# A minibinder on the C-terminal domain of a DnaA protein

The surface covered by this binder combined an acidic patch, exposed hydrophobic side chains, accessible backbone groups and the two ends of the target chain. It belonged to a *Chloracidobacterium* sp. protein containing the C-terminal domain of the chromosomal replication initiator DnaA. All structures and effects on binding were computed, not measured.

Target sequence: MLLLPFDADLLLNVIEQVFEMERENFFGSGKNKRIITAKEVFILIGKESGATITEMSRIVGLDQSNAGRRFDAARQKCKTDPEFESTWKKVQEQYKQRIALSHV

Starting 70-residue minibinder: NLPKLSPEQRKKLERKLRALQARAEYLRRNLEESMRPAGKNAKQYEIAQNIFYKQFQRRIAQAKAILAAQ

Folding the sequences together gives this model.
């Protein structure tokens, strides 16, 4: 039996480590660029892992239209912003490694 | 209906179940501790942690169902 669902708690643990960010601060609102980037990476990997924008919006504390905008922005940043791409790949690789270990 | 497992697969699922239960219990304790700060982020933190807890409970139920069918 395969239990391969999106593990949001684990992804957030990885983001905390890569961004050096306290979990409580991740859930902050407003215009802090670091928190916005962390949420964008979260939404991007969550969607890649089969989660819906609705599920992601409830977790990160955005309405659905804003979460959709963050997803679209994150996809563009992967193509246009090398720092964002590097951070996203680092989180993705560590998350994939931990997911593989948790399913054995 | 539910998969039939080899002895090795059953052992792995049992270990996974125990790990899921430990992670879920950790989340439950964090949600119930009165030491959480009263701040602007506390409500969204609680919402998200409860979502994670429910996801683990669903996976625990799935693992238990598979094991019970053996």
């Amino acid at each position: 039996m395969l239990l391969l669902p999106f593990d949001a708690d684990l992804l957030l643990n990885v983001i905390e480590q890569v961004f050096e960010m306290e979990r409580e601060n991740f859930f902050g609102s407003g215009k802090n660029k670091r928190i916005i980037t962390a949420k964008e990476v979260f939404i991007l990997i969550g969607k890649e892992s089969g989660a819906t924008i609705t599920e992601m919006s409830r977790i990160v504390g955005l309405d659905q239209s804003n979460a959709g905008r963050r997803f679209d922005a994150a996809r563009q940043k992967c193509k246009t912003d090398p720092e964002f791409e590097s951070t996203w790949k680092k989180v993705q690789e560590q998350y994939k490694q931990r997911i593989a270990l948790s399913h054995v | 209906n539910l998969p039939k497992l080899s002895p090795e697969q059953r052992k792995k699922l049992e270990r996974k179940l125990r790990a899921l239960q430990a992670r879920a219990e950790y989340l439950r304790r964090n949600l119930e501790e009165s030491m959480r700060p009263a701040g602007k982020n506390a409500k969204q933190y609680e919402i998200a942690q409860n979502i994670f807890y429910k996801q683990f409970q669903r996976r625990i139920a799935q693992a238990k169902a598979i094991l019970a069918a053996q």

Each step mutated the template, meaning the best design up to that point. Mutations always refer to the binder, and target residues are identified as such.

## The acidic patch and the surface around target F27

In step 1, the R23E variant was built from the starting template and was predicted to be a far weaker binder. Binder R23, on helix 1, had formed salt bridges with target D7 and D9. Glutamate lost these and put a negative charge near D9, probably turning attraction into repulsion.

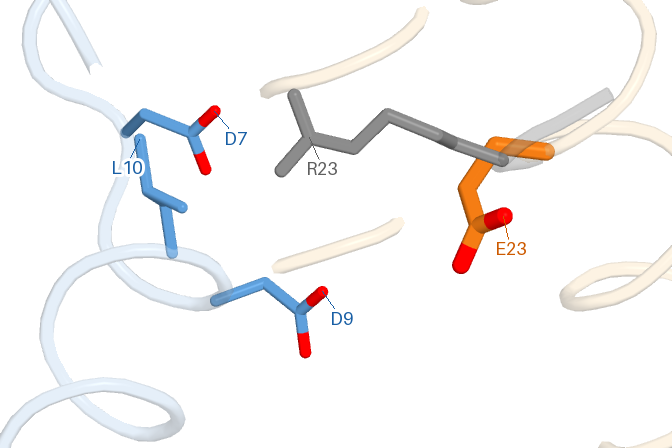
R23E beside target D7, D9 and L10, with the old side chain gray, the new one orange and target residues blue. Here and below, any dashes link polar atoms that lie close in one sampled model; the text follows the consensus of the predictions, so the two can differ.

Step 2 assessed A48L, which was modelled as binding far less strongly than the template. Binder A48, on helix 2, had rested against target F27, whereas the variant could not be placed reliably. Leucine may have been too large for so close an approach.

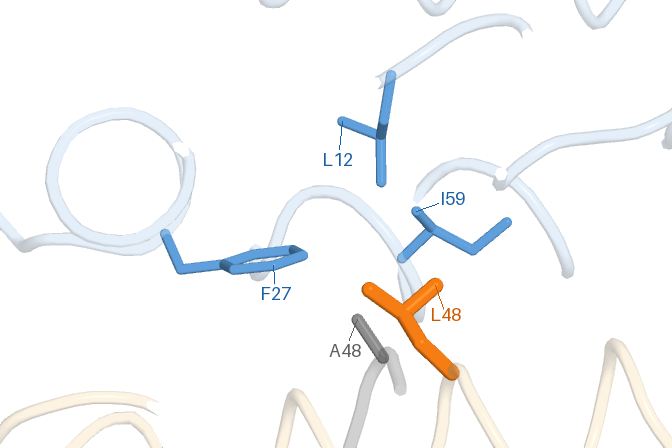
A48L with target L12, F27 and I59.

In step 3, Q44L greatly weakened predicted binding. On helix 2, binder Q44 had packed against target F27, V60 and G61 and hydrogen-bonded to the backbone of target R58 and I59. The variant's placement was uncertain, plausibly because a leucine side chain cannot form those bonds.

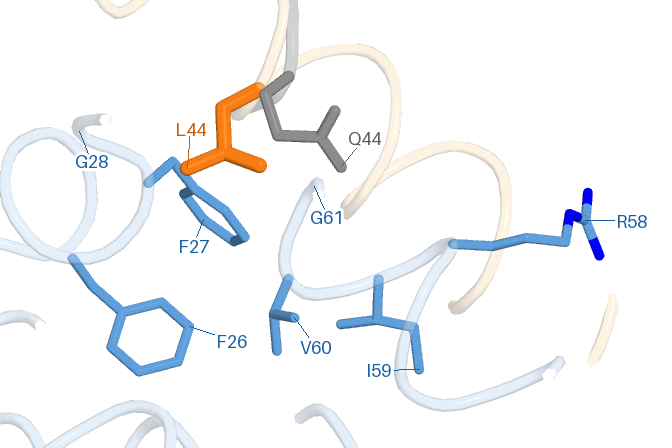
Q44L, overlaid on the template's pose, with target F27 and R58 to G61.

The variant of step 4, Y45H/F52Y, was classed as sharply lowering predicted affinity. On helix 2, binder Y45 had covered target R23, E24 and F27, while binder F52 lay against target A8, D9, L12 and I59. No dependable complex emerged. Either the smaller histidine ring or the added hydroxyl could have disturbed the packing.

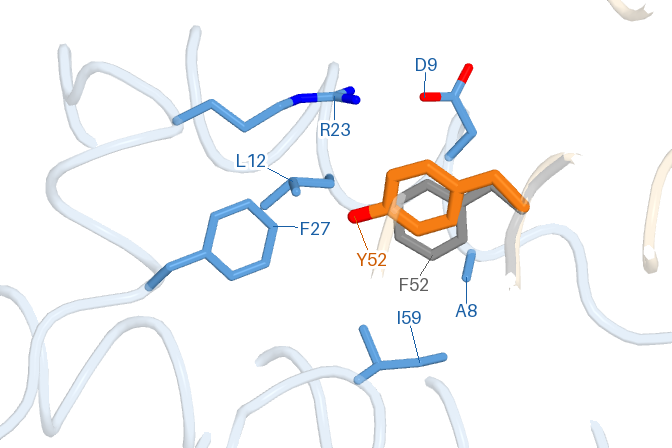
F52Y among target A8, D9, L12 and I59.

The main point about Q44R/I51L, in step 5, was that it greatly weakened the modelled interaction. It removed the glutamine amide and reshaped binder I51, a helix 2 residue that had leaned on target R58 and I59. The new contacts were uncertain, and the two effects could not be separated.

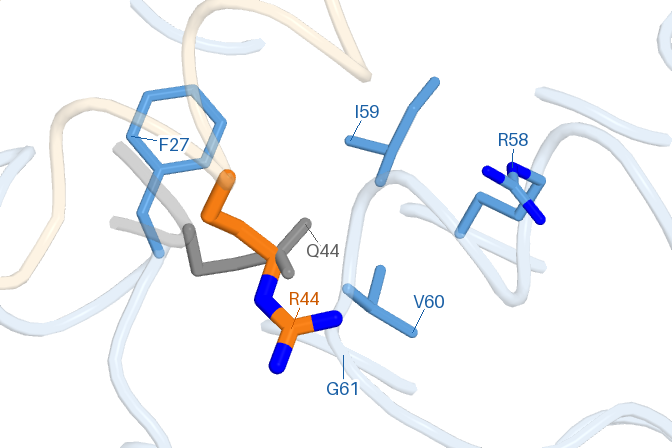
Q44R with target F27 and R58 to G61.

## Along binder helix 2 and the preceding loop

Step 6 built R59Y from the template and gave a weaker predicted binder. Binder R59 had packed against target D7 and formed a salt bridge with it. Tyrosine kept a hydrogen bond to the backbone of target F6 but lay against target L3 and P5. Binder F56 also lost its contact with target D9. New contacts, from binder L27 to target D9 and binder R58 to target E55, apparently did not compensate.

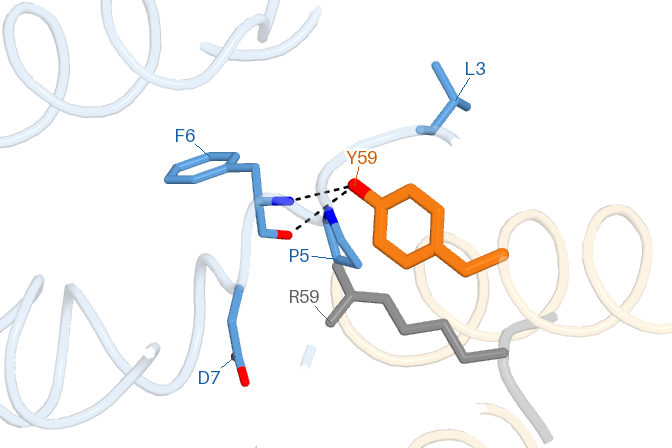
R59Y with target L3, P5, F6 and D7.

When Q44M was assessed in step 7, it was predicted to bind far less strongly than the template. No clear binding mode remained. Methionine is flexible and close to glutamine in size, which suggested that filling this space without bonding to the target backbone was insufficient.

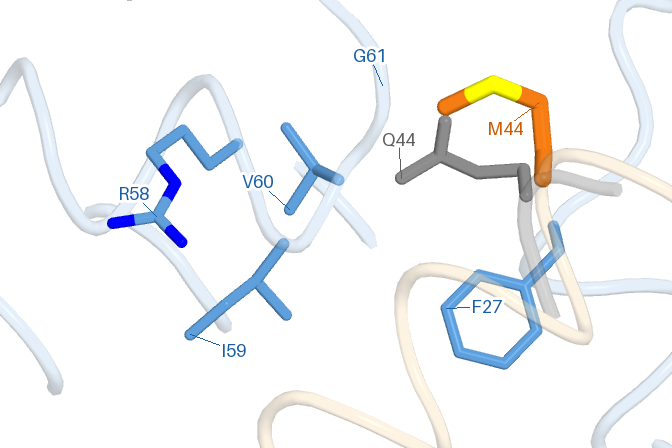
Q44M beside target F27 and R58 to G61.

In step 8, N41K left predicted binding about unchanged and was not kept. Binder N41, in the loop, had touched target F27 and hydrogen-bonded to the backbone of target E24. Lysine simply rested against E24, so the asparagine's contacts seemed replaceable.

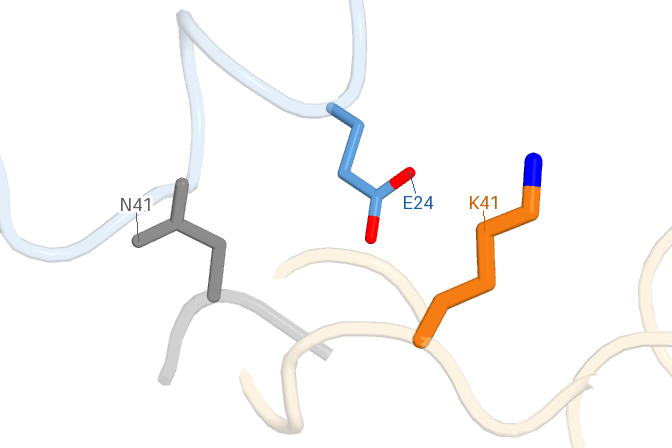
N41K beside target E24, with the old binder overlaid on the new pose.

## Binder helix 1 at the aspartates

Variant R23Y, in step 9, was rated as strongly lowering computed affinity. Tyrosine could not reproduce the salt bridges to target D7 and D9, and the binder's position became uncertain.

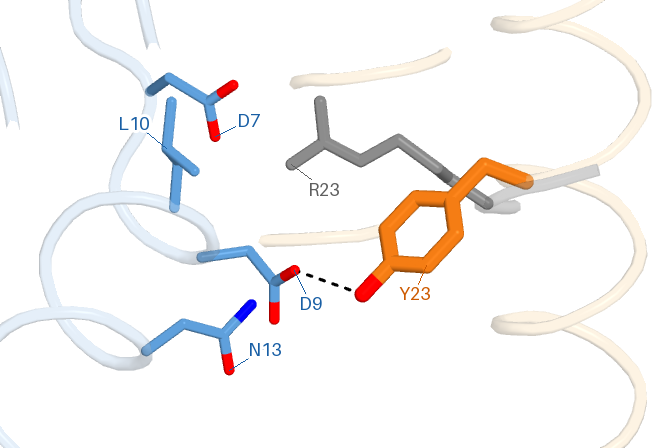
R23Y with target D7, D9, L10 and N13.

The point to note about R23H, in step 10, was that it left the predicted interaction much the same. Histidine replaced the salt bridges with a hydrogen bond to target D9. A full positive charge thus appeared dispensable, and tyrosine's difficulty may have been its size or geometry. The template kept arginine.

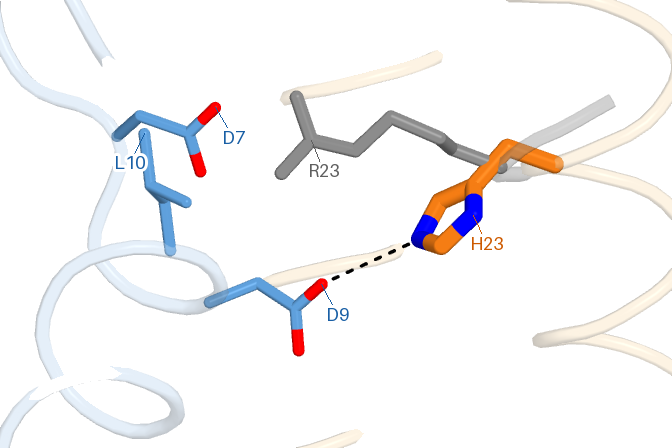
R23H with target D7, D9 and L10.

## The surface spanning target F27 and I59

The A48V variant, built in step 11, was a far weaker predicted binder. Alanine's contact with target F27 gave way to an ill-defined complex. Together with A48L, this suggested little spare room, although valine also suits a helix less well.

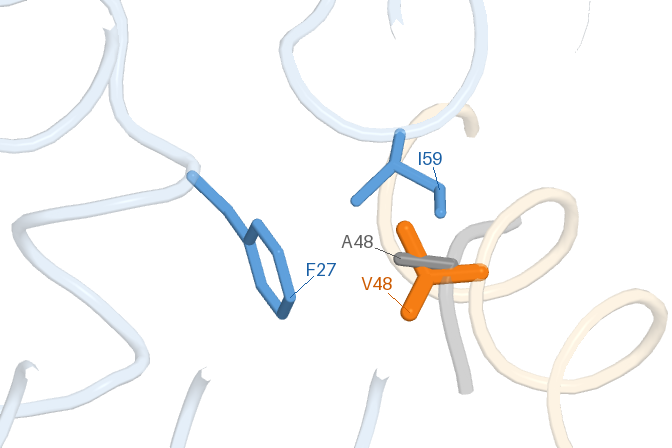
A48V with target F27 and I59.

Assessed in step 12, N41R/Q44L was expected to bind far less strongly than the template. Both original residues had touched target F27, and the new contacts could not be trusted. Q44L alone had caused a large loss, so N41R need not have contributed.

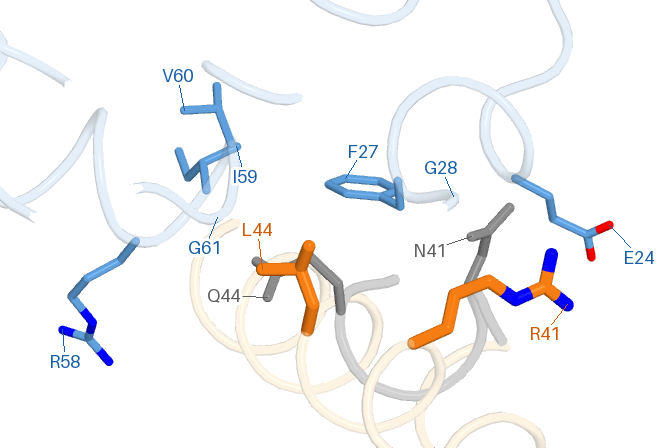
N41R/Q44L with target E24, F27 and R58 to G61.

In step 13, Q44R severely weakened modelled binding. As in step 5, no reliable arrangement was found, this time with binder I51 intact. Arginine can donate hydrogen bonds, but its longer, charged side chain probably could not meet the target backbone as glutamine had.

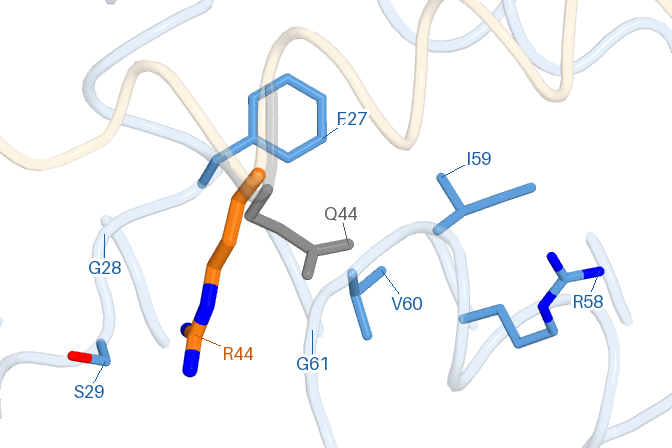
Q44R with target F27 to S29 and R58 to G61.

Variant Q44I/Q49K, in step 14, was classed as greatly lowering predicted affinity. Besides losing the amide at position 44, it replaced binder Q49, which had hydrogen-bonded from helix 2 to target R23. Lysine might have repelled that arginine, but the complex was poorly defined and neither mutation was tested alone.

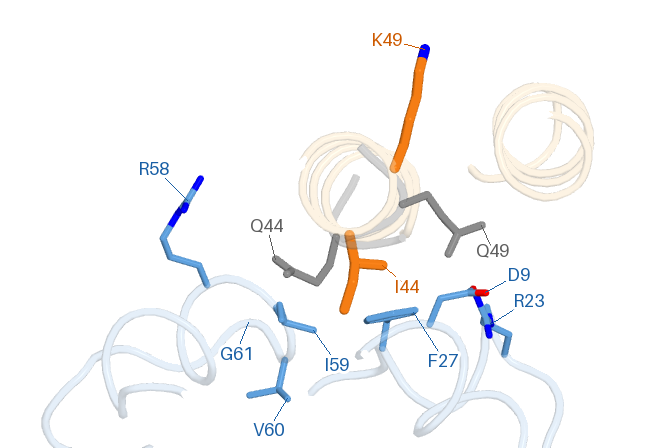
Q44I/Q49K, overlaid on the template's pose, with target R23, F27 and R58 to G61.

What mattered about Y45F/F52Q, in step 15, was that it greatly weakened the computed interaction. It removed a hydroxyl from the ring covering target R23, E24 and F27, and an entire ring from beside target L12 and I59. Lost hydrophobic packing was a plausible cause, though the binder had no settled placement and neither mutation could be singled out.

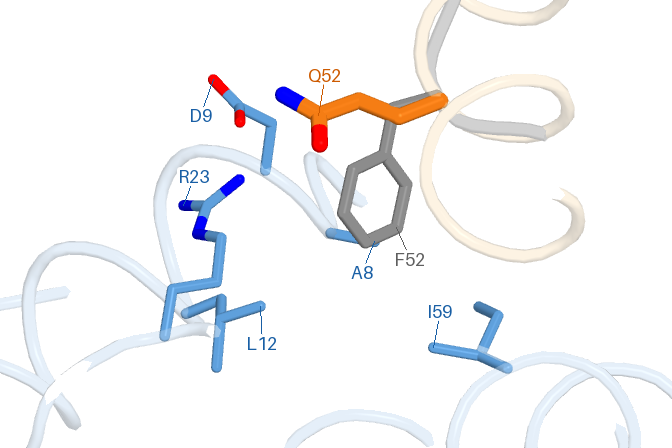
F52Q, overlaid on the template's pose, with target A8, D9, L12 and I59.

## The acidic patch and the target's chain ends

In step 16, F56Y was built from the template, still the starting design, and was the stronger predicted binder. On helix 2, binder F56 had packed against target D9. Tyrosine kept that contact and added hydrogen bonds to target D7 and D9, its hydroxyl suiting their carboxylates. This apparently outweighed changes at binder R23, which lost its salt bridge to target D7 and approached the like-charged target R23. The variant became the template.

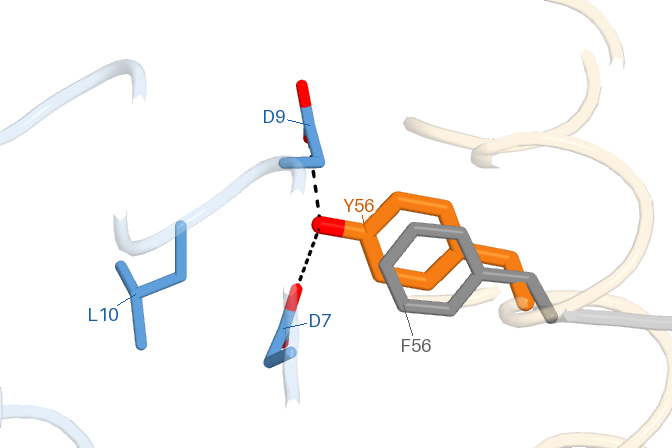
F56Y with target D7, D9 and L10.

Step 17 assessed K16I, which was predicted to bind more strongly than this template and was carried forward. On helix 1, lysine had touched target L3 and S102, whereas isoleucine kept only S102. Binder R59 also lost its backbone bond to target F6 and its packing against target D7. These contacts did not explain the gain.

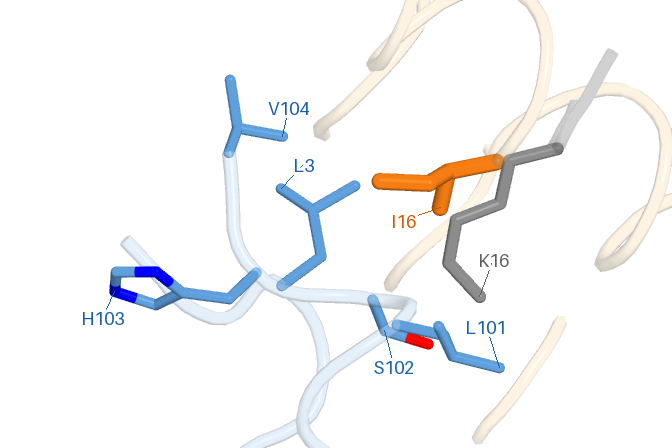
K16I with target L3 and L101 to V104.

In step 18, Q55I/Y56F greatly weakened predicted binding and was discarded. Binder Q55, on helix 2, had touched target L4 and hydrogen-bonded to the backbone of target F6 and A8. Isoleucine instead lay against target F6 and E55, while phenylalanine gave up the hydrogen bonds to target D7 and D9. The binder shifted, and its Q9, K12 and L13 lost contact with the target's tail. Step 16 suggested that the reversion contributed, but the share due to Q55I remained unknown.

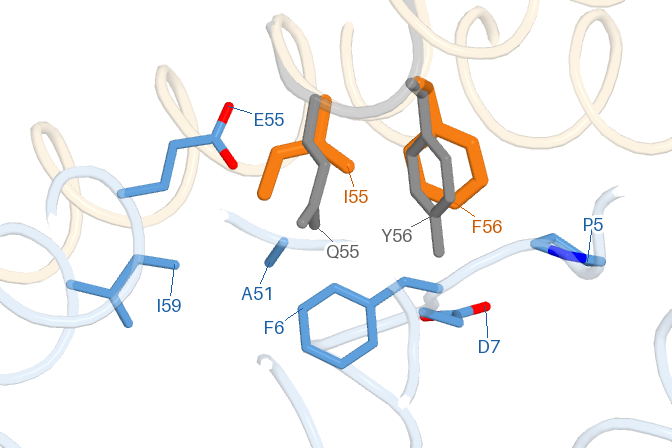
Q55I/Y56F with target F6, D7 and E55, with the old binder overlaid on the new pose.

## The rim at target E24

Variant S34G/P37K, in step 19, was rated as enhancing predicted affinity and became the template. Near the end of helix 1, glycine grazed target E24, where serine had made no consistent contact, and lysine packed against E24 as proline had. Elsewhere, binder A48 reached target I59, binder R59 regained its salt bridge with target D7, and binder I66 left target M1. Removing proline may have eased the helix, and lysine may have suited the acidic neighbour, but neither mutation was tested alone.

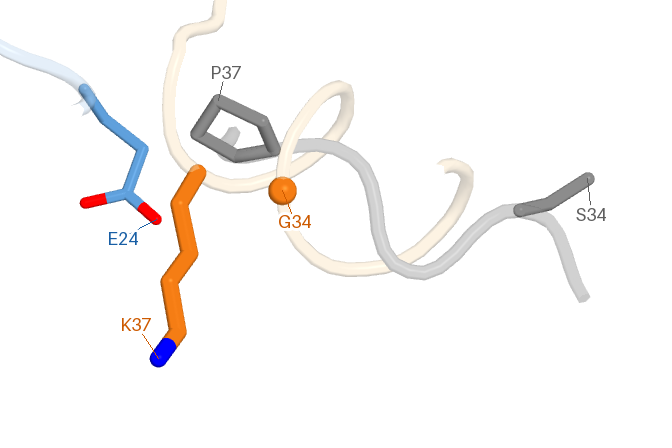
S34G/P37K beside target E24.

## The interface as a whole

The best design carried K16I/S34G/P37K/F56Y. It had a confidently modelled interface and was predicted to bind far more strongly than the start.

Final sequence: NLPKLSPEQRKKLERILRALQARAEYLRRNLEEGMRKAGKNAKQYEIAQNIFYKQYQRRIAQAKAILAAQ

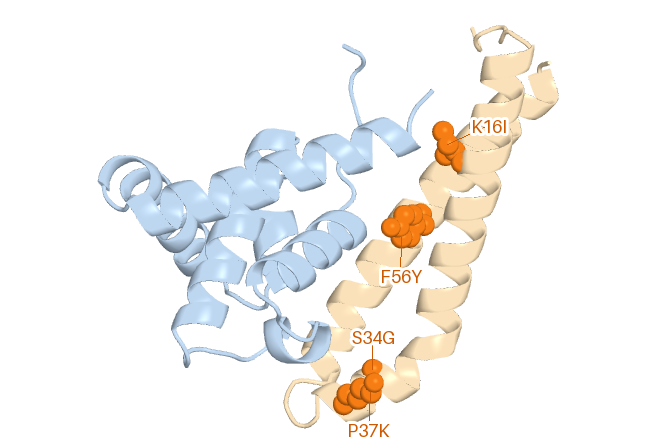
The final complex, with the target pale blue, the binder pale orange and side chains that differ from the start as orange spheres.

The predictions favored an interface carried by binder helix 2: glutamine at 44 to bond with the target backbone, a small alanine at 48 against target F27, and tyrosine at 56 and arginine at 59 facing the acidic patch. They also supported retaining binder Y45, I51 and F52 for packing and Q49 and Q55 for hydrogen bonds, although these were changed only in pairs.

On helix 1, they favored isoleucine at 16, arginine or histidine at 23, and glycine at 34 together with lysine at 37. Loop position 41 accepted asparagine or lysine. They weighed against glutamate or tyrosine at 23, tyrosine at 59, added bulk at 48 and every replacement tried for the glutamine at 44.